# Mutations in a helical minibinder against a PqqD family chaperone

A tyrosine stood out from a strand of the target, offering a ring to pack against and a hydroxyl for hydrogen bonding. The target was the HPr-rel-A system PqqD family peptide chaperone from Psychrosphaera, possibly one domain of it, and the binder had 80 residues. All structures and effects on binding described here came from computational prediction, with nothing measured at the bench.

Target sequence: MLKFRSNTVTRTHEGHGTYIYNIKLSETLFIPIDVETFFTALSSGVENKSELTEVIVQDLDCSEEHAMLAVDNTLNSLQQRALIES

Starting binder: SPEVQKQMKTLISIFELFLEALKQAESKKEIKQILKDAYKQVKALLEENKNSPTFQKLAKQEIKQFKKEAKEIIKEKEKQ

Modelled complex:
């Protein structure tokens, strides 16, 4: 399961990106993805990367390969900052 | 100007993020940390725009609004 660690808040701004803050970790991060449903899915939890990839393909109307790369890069950034539950 | 509008959107996004964090805070310690983190982000943005009197004026207005909304959230939590 891929899910935001508890105490994580997000704010998505169309045309700009998404700010992420975790209250317990005092971590603030900007992700240049303005797809709110991507971050809502992470807040609820998803089974695997394919679910996130489908959200990106649908909302950005891009290739599956480009979506997979964006998902992998985003998850790597979030995991490096301990923002994804283990 | 487009540059000022972009920087103001950034500021507003930061405030919305920290207001939501305040709604979720569970202790006075967390409230203090959230406000400290918010201040850090605002201070950085003010420094990045120190040569823009227009941004400084508009940001001052938004900072006042943020403080008001933050106080309202904190007072509401104290009723619980």
């Amino acid at each position: 399961m891929l899910k935001f660690r508890s105490n994580t808040v997000t704010r998505t701004h169309e045309g700009h990106g998404t700010y992420i803050y975790n209250i317990k970790l005092s971590e603030t991060l900007f992700i240049p993805i303005d797809v709110e449903t991507f971050f809502t899915a992470l807040s609820s939890g998803v089974e695997n990367k394919s679910e996130l990839t489908e959200v990106i393909v649908q909302d950005l109307d891009c290739s599956e390969e480009h979506a997979m790369l964006a998902v992998d890069n985003t998850l790597n950034s979030l995991q490096q900052r301990a923002l994804i539950e283990s | 100007s487009p540059e000022v509008q972009k920087q103001m959107k950034t500021l507003i996004s930061i405030f919305e993020l920290f207001l939501e964090a305040l709604k979720q805070a569970e202790s006075k310690k967390e409230i203090k940390q959230i406000l400290k983190d918010a201040y850090k982000q605002v201070k950085a943005l003010l420094e990045e725009n120190k040569n823009s009197p227009t941004f400084q004026k508009l940001a001052k207005q938004e900072i006042k609004q943020f403080k008001k909304e933050a106080k309202e959230i904190i007072k509401e939590k104290e009723k619980q």

That tyrosine, Y21, met L17, F18 and A21 from binder helix 1 and I34 and D37 from helix 2. Each mutant was made from and compared with the reference, the best design so far, which at first was the starting binder.

## E16W

E16W, in helix 1, ranked lower than the reference. The glutamate had formed a salt bridge with target R11, and tryptophan kept the packing there without the charge. Target H13 also traded its packing with binder S13 for K9. The missing charge pair was the likeliest cost.

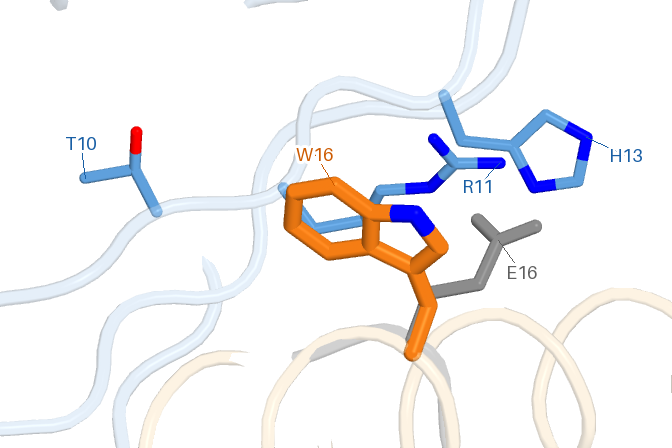
E16W beside target T10, R11 and H13, with the old side chain gray, the new one orange and target residues blue. These views use one predicted model apiece and draw its polar contacts as dashes; the description keeps to bonds found in a majority of the models.

## A21L and Q24H

Together, A21L and Q24H in helix 1 ranked far lower. Binder A21 had nestled against target Y21 and I23, while Q24 only grazed target V9 and I23. The mutant could not be placed reliably. Leucine may have overfilled the alanine's space, although neither mutation was tried alone.

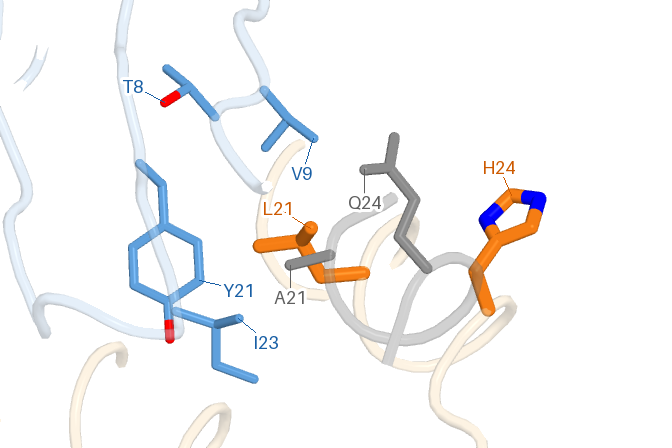
A21L and Q24H with target T8, V9, Y21 and I23.

## I34V

With I34V in helix 2, the ranking was about unchanged. Valine packed against target Y21 and I23 as isoleucine had, so this hydrophobic patch apparently accepted either branched side chain. The reference kept I34.

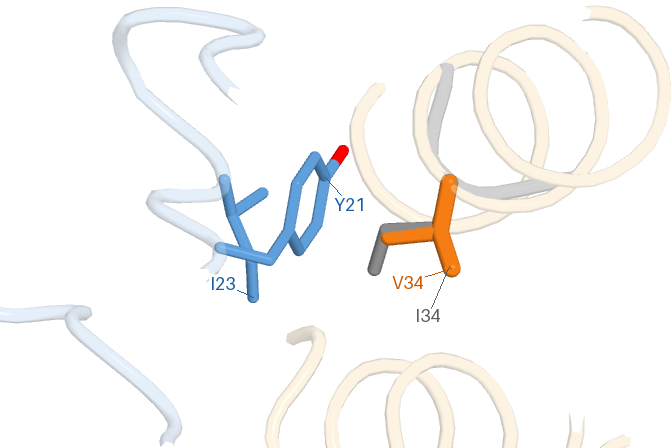
I34V beside target Y21 and I23.

## E16D and D37G

The mutant carrying E16D and D37G ranked lower. The shorter aspartate still touched target R11 but made no salt bridge. Glycine gave up the packing and hydrogen bonds of D37 with target Y21 and S26, and binder I34 lost target I23. New contacts from binder E26 and E30 to target K24 evidently did not compensate. Either mutation could have been responsible.

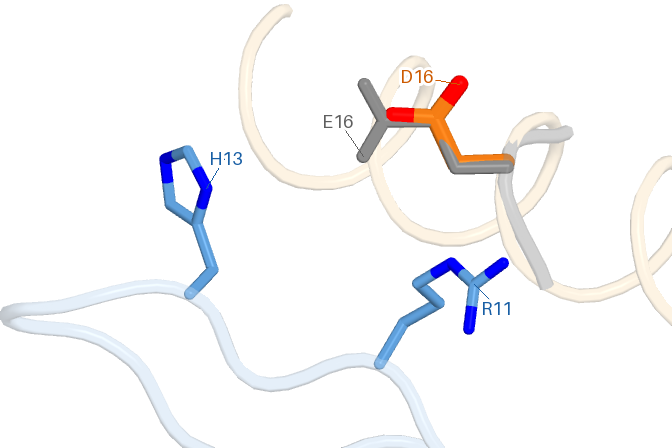
E16D with target R11 and H13.

## L17Y and D37S

Combining L17Y with D37S ranked far lower. Binder L17 had lain across target V9, T10, R11, Y19, I20 and Y21, and D37 had hydrogen bonded to target Y21 and S26. No dependable binding mode emerged. Tyrosine may have been too bulky for that central seat, serine too short for those bonds, or both.

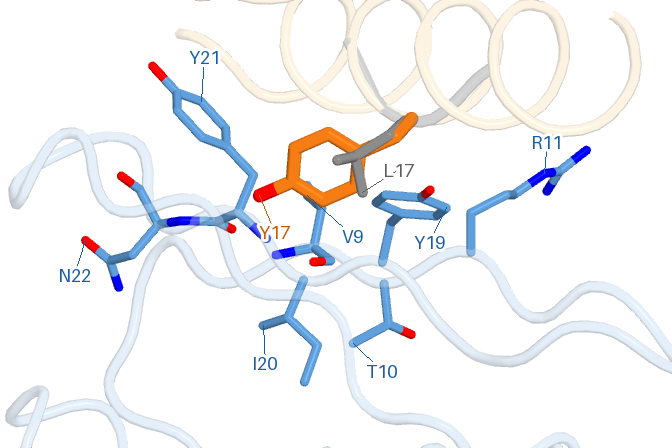
L17Y laid onto the earlier design's pose, with target V9 to R11 and Y19 to N22.

## A25T and E26V

A25T and E26V, in the loop after helix 1, ranked lower as a pair. Neither position held a steady target contact before or after, so the contacts did not explain the drop.

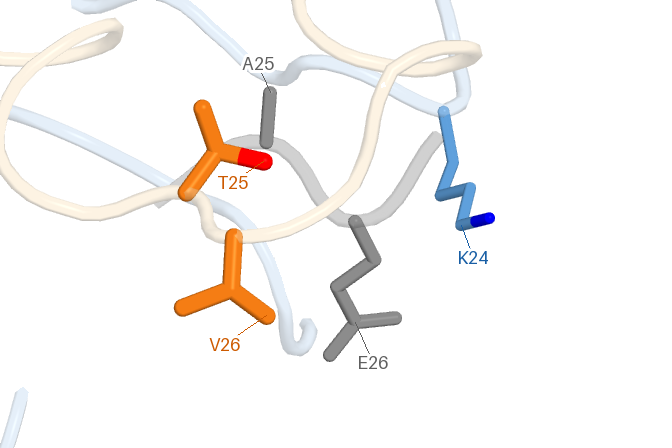
A25T and E26V with target K24.

## T10S and S52V

The T10S and S52V mutant ranked higher and became the reference. In helix 1, T10 had only brushed target H16 and Y19, whereas serine hydrogen bonded to H16. Binder loop position 52 had no steady target contact either way, and binder Q33 lost its hydrogen bond to target S26. A smaller side chain presenting its hydroxyl to the histidine was a plausible reason for the gain, but S52V may have contributed.

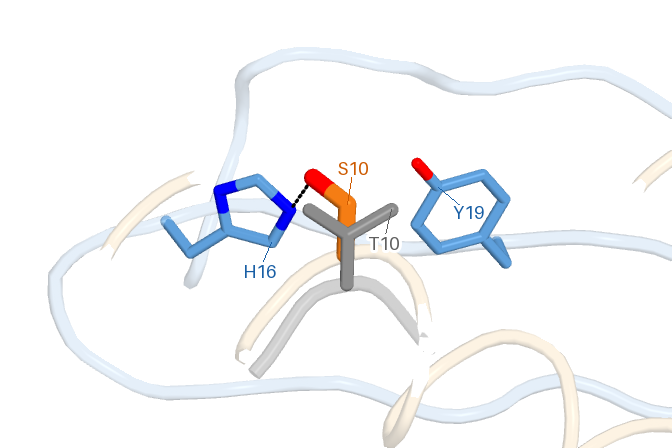
T10S beside target H16 and Y19.

## A21M and E30R

A21M with E30R ranked far lower. Binder A21 had packed against target Y21 and I23, while E30, in helix 2, had touched I23 and paired with target K24. The binder shifted to another pose, where neither new residue held a contact. Crowding by methionine and repulsion between arginine and lysine were both possible causes.

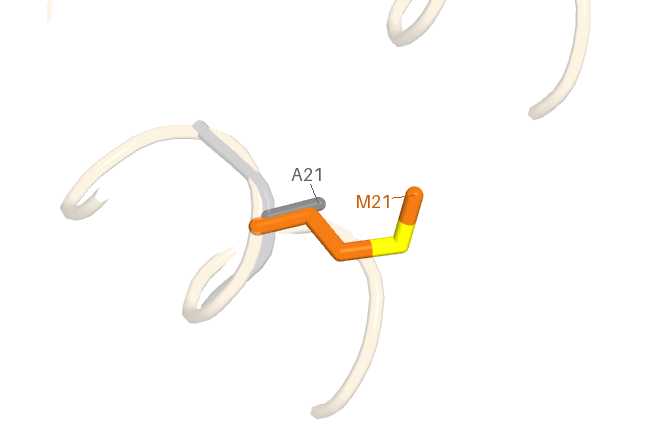
A21M with the old binder laid onto the new pose and no target residue close enough to draw.

## K9V

K9V ranked higher and joined T10S and S52V in the reference. In helix 1, lysine had packed against target H16, and valine reached both H13 and H16. A compact, uncharged side chain probably suited the histidine rings better than a long, flexible cation.

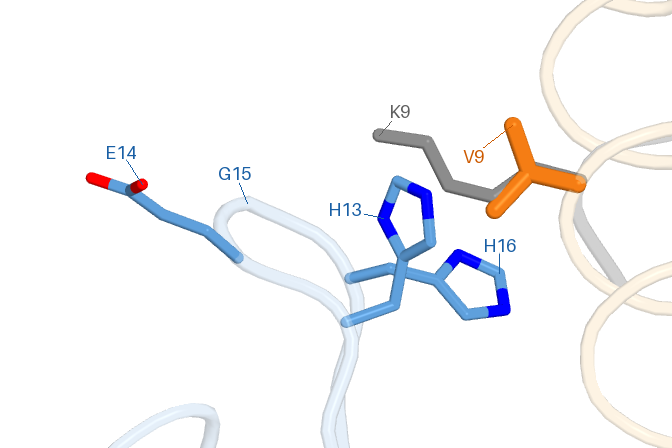
K9V with target H13, E14, G15 and H16.

## Q41E and K75E

Q41E and K75E together ranked about level with the reference and were not kept. Binder position 41, in helix 2, packed against target T28 as either glutamine or the similarly shaped glutamate. Position 75, in helix 3, stayed out of the interface.

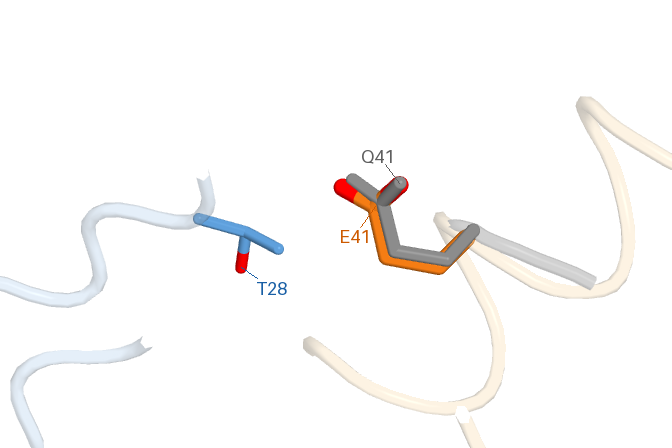
Q41E beside target T28.

## S13V and F18A

Changing helix 1 by S13V and F18A gave a mutant that ranked far lower. Binder S13 had rested on target Y19, and F18 on target Y21. In the altered pose, V13 met Y21 and A18 had no steady partner. Losing the contact between aromatic rings may have let the helix move, though the valine could also have displaced it.

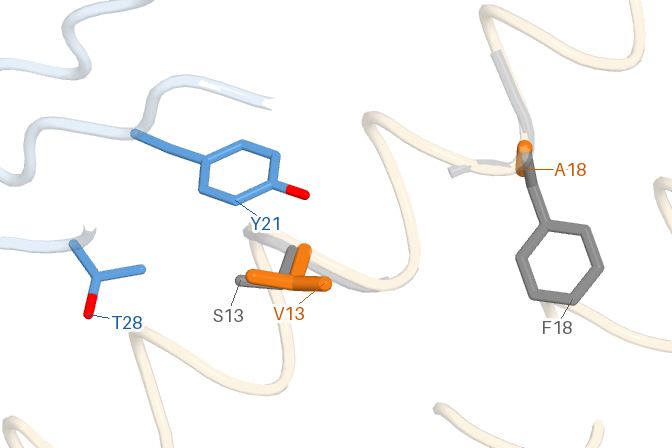
S13V and F18A with target Y21 and T28, the old binder laid onto the new pose.

## E26I

On its own, the loop mutation E26I ranked lower. Glutamate had made marginal contact with target K24, and isoleucine made no steady one. A loose attraction to the lysine, or a loop ill suited to β-branched residues, would fit both this result and the earlier mutant containing E26V.

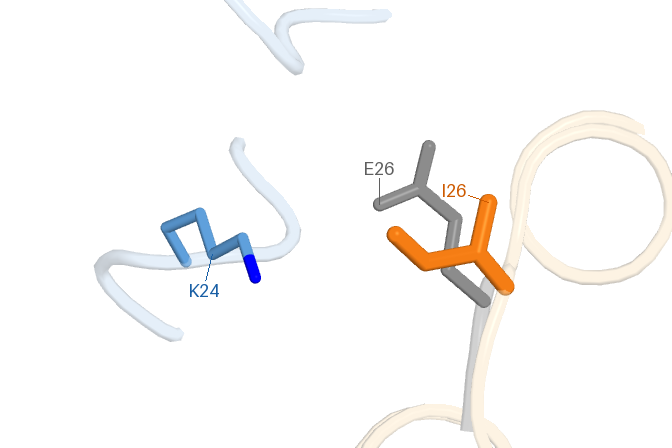
E26I with target K24.

## V42I and K75E

The ranking hardly moved with V42I and K75E, and neither was carried forward. These positions, in binder helices 2 and 3, had no lasting target contact before or after.

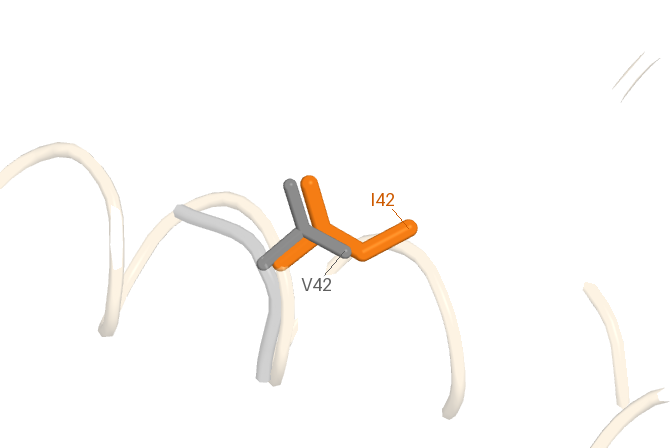
V42I, with no target residue near enough to draw.

## F18L and E26I

F18L paired with E26I ranked far lower. Binder F18 had packed against target Y21 and E26 had skimmed target K24, but the mutant's placement was too uncertain to read contacts from. Because E26I alone had cost less, the further drop suggested that leucine was a poor substitute for the aromatic ring, at least in this combination.

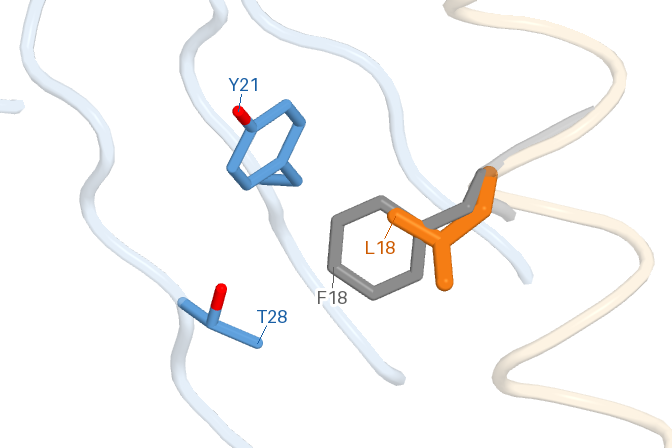
F18L laid onto the earlier design's pose, with target Y21 and T28.

## S13P and F18Q

The S13P and F18Q mutant ranked far lower. The pose changed, moving binder position 13 from target Y19 to Y21, and Q18 lost the phenylalanine's contact with Y21. Proline could have distorted helix 1, and polar glutamine could have failed to replace the ring. Their effects were not separated.

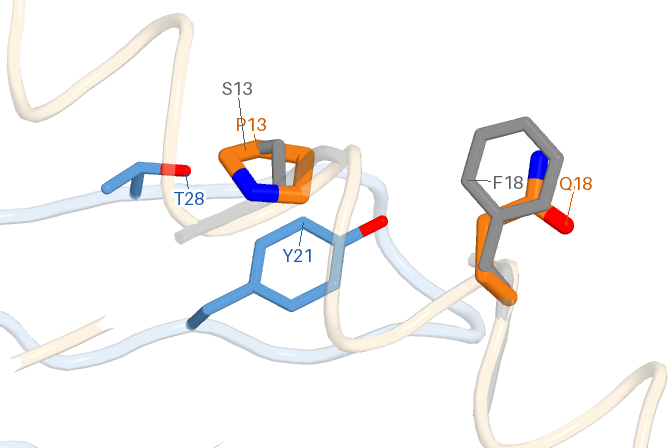
S13P and F18Q with target Y21 and T28, the old binder laid onto the new pose.

## Q41E

Alone, Q41E ranked about the same as the reference, which retained Q41. Packing against target T28 persisted, suggesting that this contact was indifferent to an added negative charge.

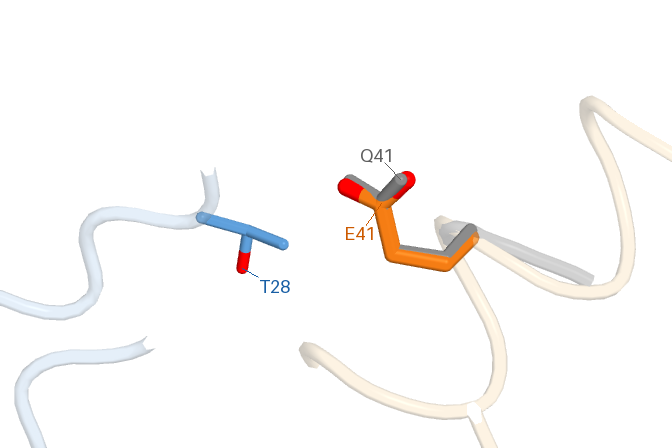
Q41E with target T28.

## Y39F

Y39F, in helix 2, left the ranking essentially where it was and was not adopted. Neither ring made steady contact with the target, so removing the hydroxyl took nothing from the interface.

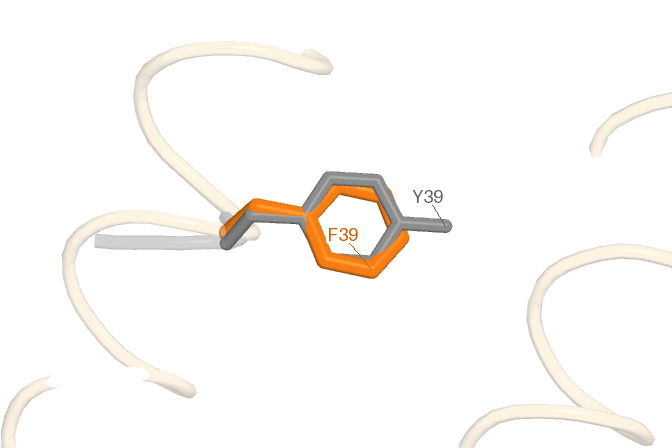
Y39F, with no target residue within drawing distance.

## E20A and E30L

With E20A and E30L, the design ranked far lower. Binder E20, in helix 1, had only grazed target V9, whereas E30 had packed against target I23 and formed a salt bridge with K24. Neither replacement held a contact, and packing was also lost between binder E16 and target R11, and between binder I34 and target Y21. Loss of the K24 bridge would fit the E30R mutant too, but position 30 was never changed alone.

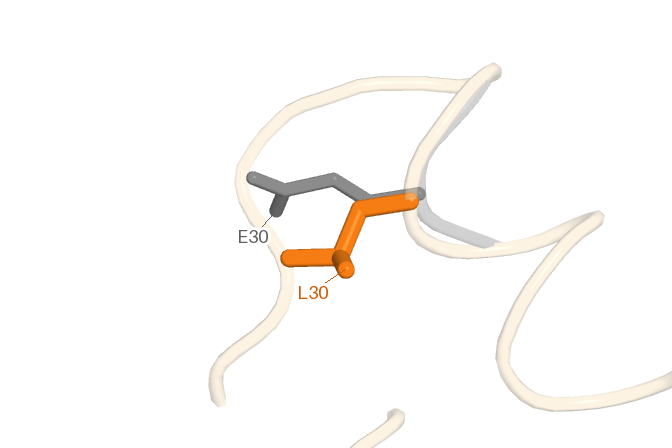
E30L with the old binder laid onto the new pose and no target residue near enough to show.

## S13R

S13R ranked far lower. Arginine kept the serine's packing against target Y19 and added a hydrogen bond to the backbone of target T12. However, binder V9 and S10 both lost their contacts with target H16. The long side chain seemed to gain its own bond at the expense of its neighbours.

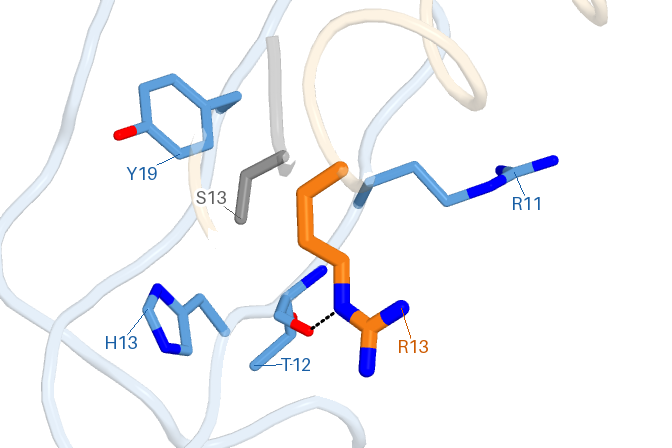
S13R with target R11, T12, H13 and Y19.

## The final design: K9V, T10S and S52V

The best design overall carried K9V, T10S and S52V. It ranked far higher than the starting binder, and its interface was predicted with confidence.

Final binder: SPEVQKQMVSLISIFELFLEALKQAESKKEIKQILKDAYKQVKALLEENKNVPTFQKLAKQEIKQFKKEAKEIIKEKEKQ

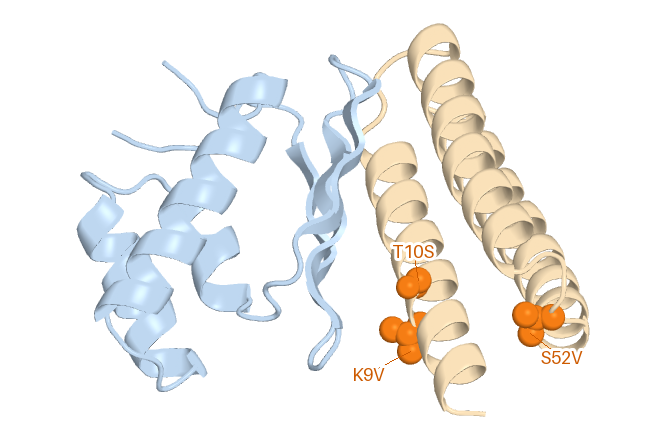
The final complex, with the target pale blue, the binder pale orange and the side chains that differ from the start as orange spheres.

## What this target wants from a binder

The predictions favored a hydrophobic centre around target Y21. Binder L17 spanned the strands, aromatic F18 met the tyrosine, and small A21 and branched I34 covered Y21 and I23, with valine also tolerated at 34. Binder I14 packed against target Y19. Mutants that enlarged 17 or 21, or replaced F18, all ranked far lower, though each carried a second mutation.

Around that centre, the preferred designs kept acidic binder residues: E16 for target R11, E30 for target K24, and D37 for hydrogen bonds to target Y21 and S26. Of these, only E16 was tested alone. Near target H13 and H16, the predictions favored compact binder side chains, with valine at 9, serine at 10 (introduced alongside S52V) and serine at 13 against target Y19. Binder position 41 accepted glutamine or glutamate.

For predicted binding, the changes to avoid were a long side chain at binder position 13, extra bulk or loss of the aromatic ring in the centre, removal of the salt bridges, and a β-branched hydrophobic residue in place of loop E26.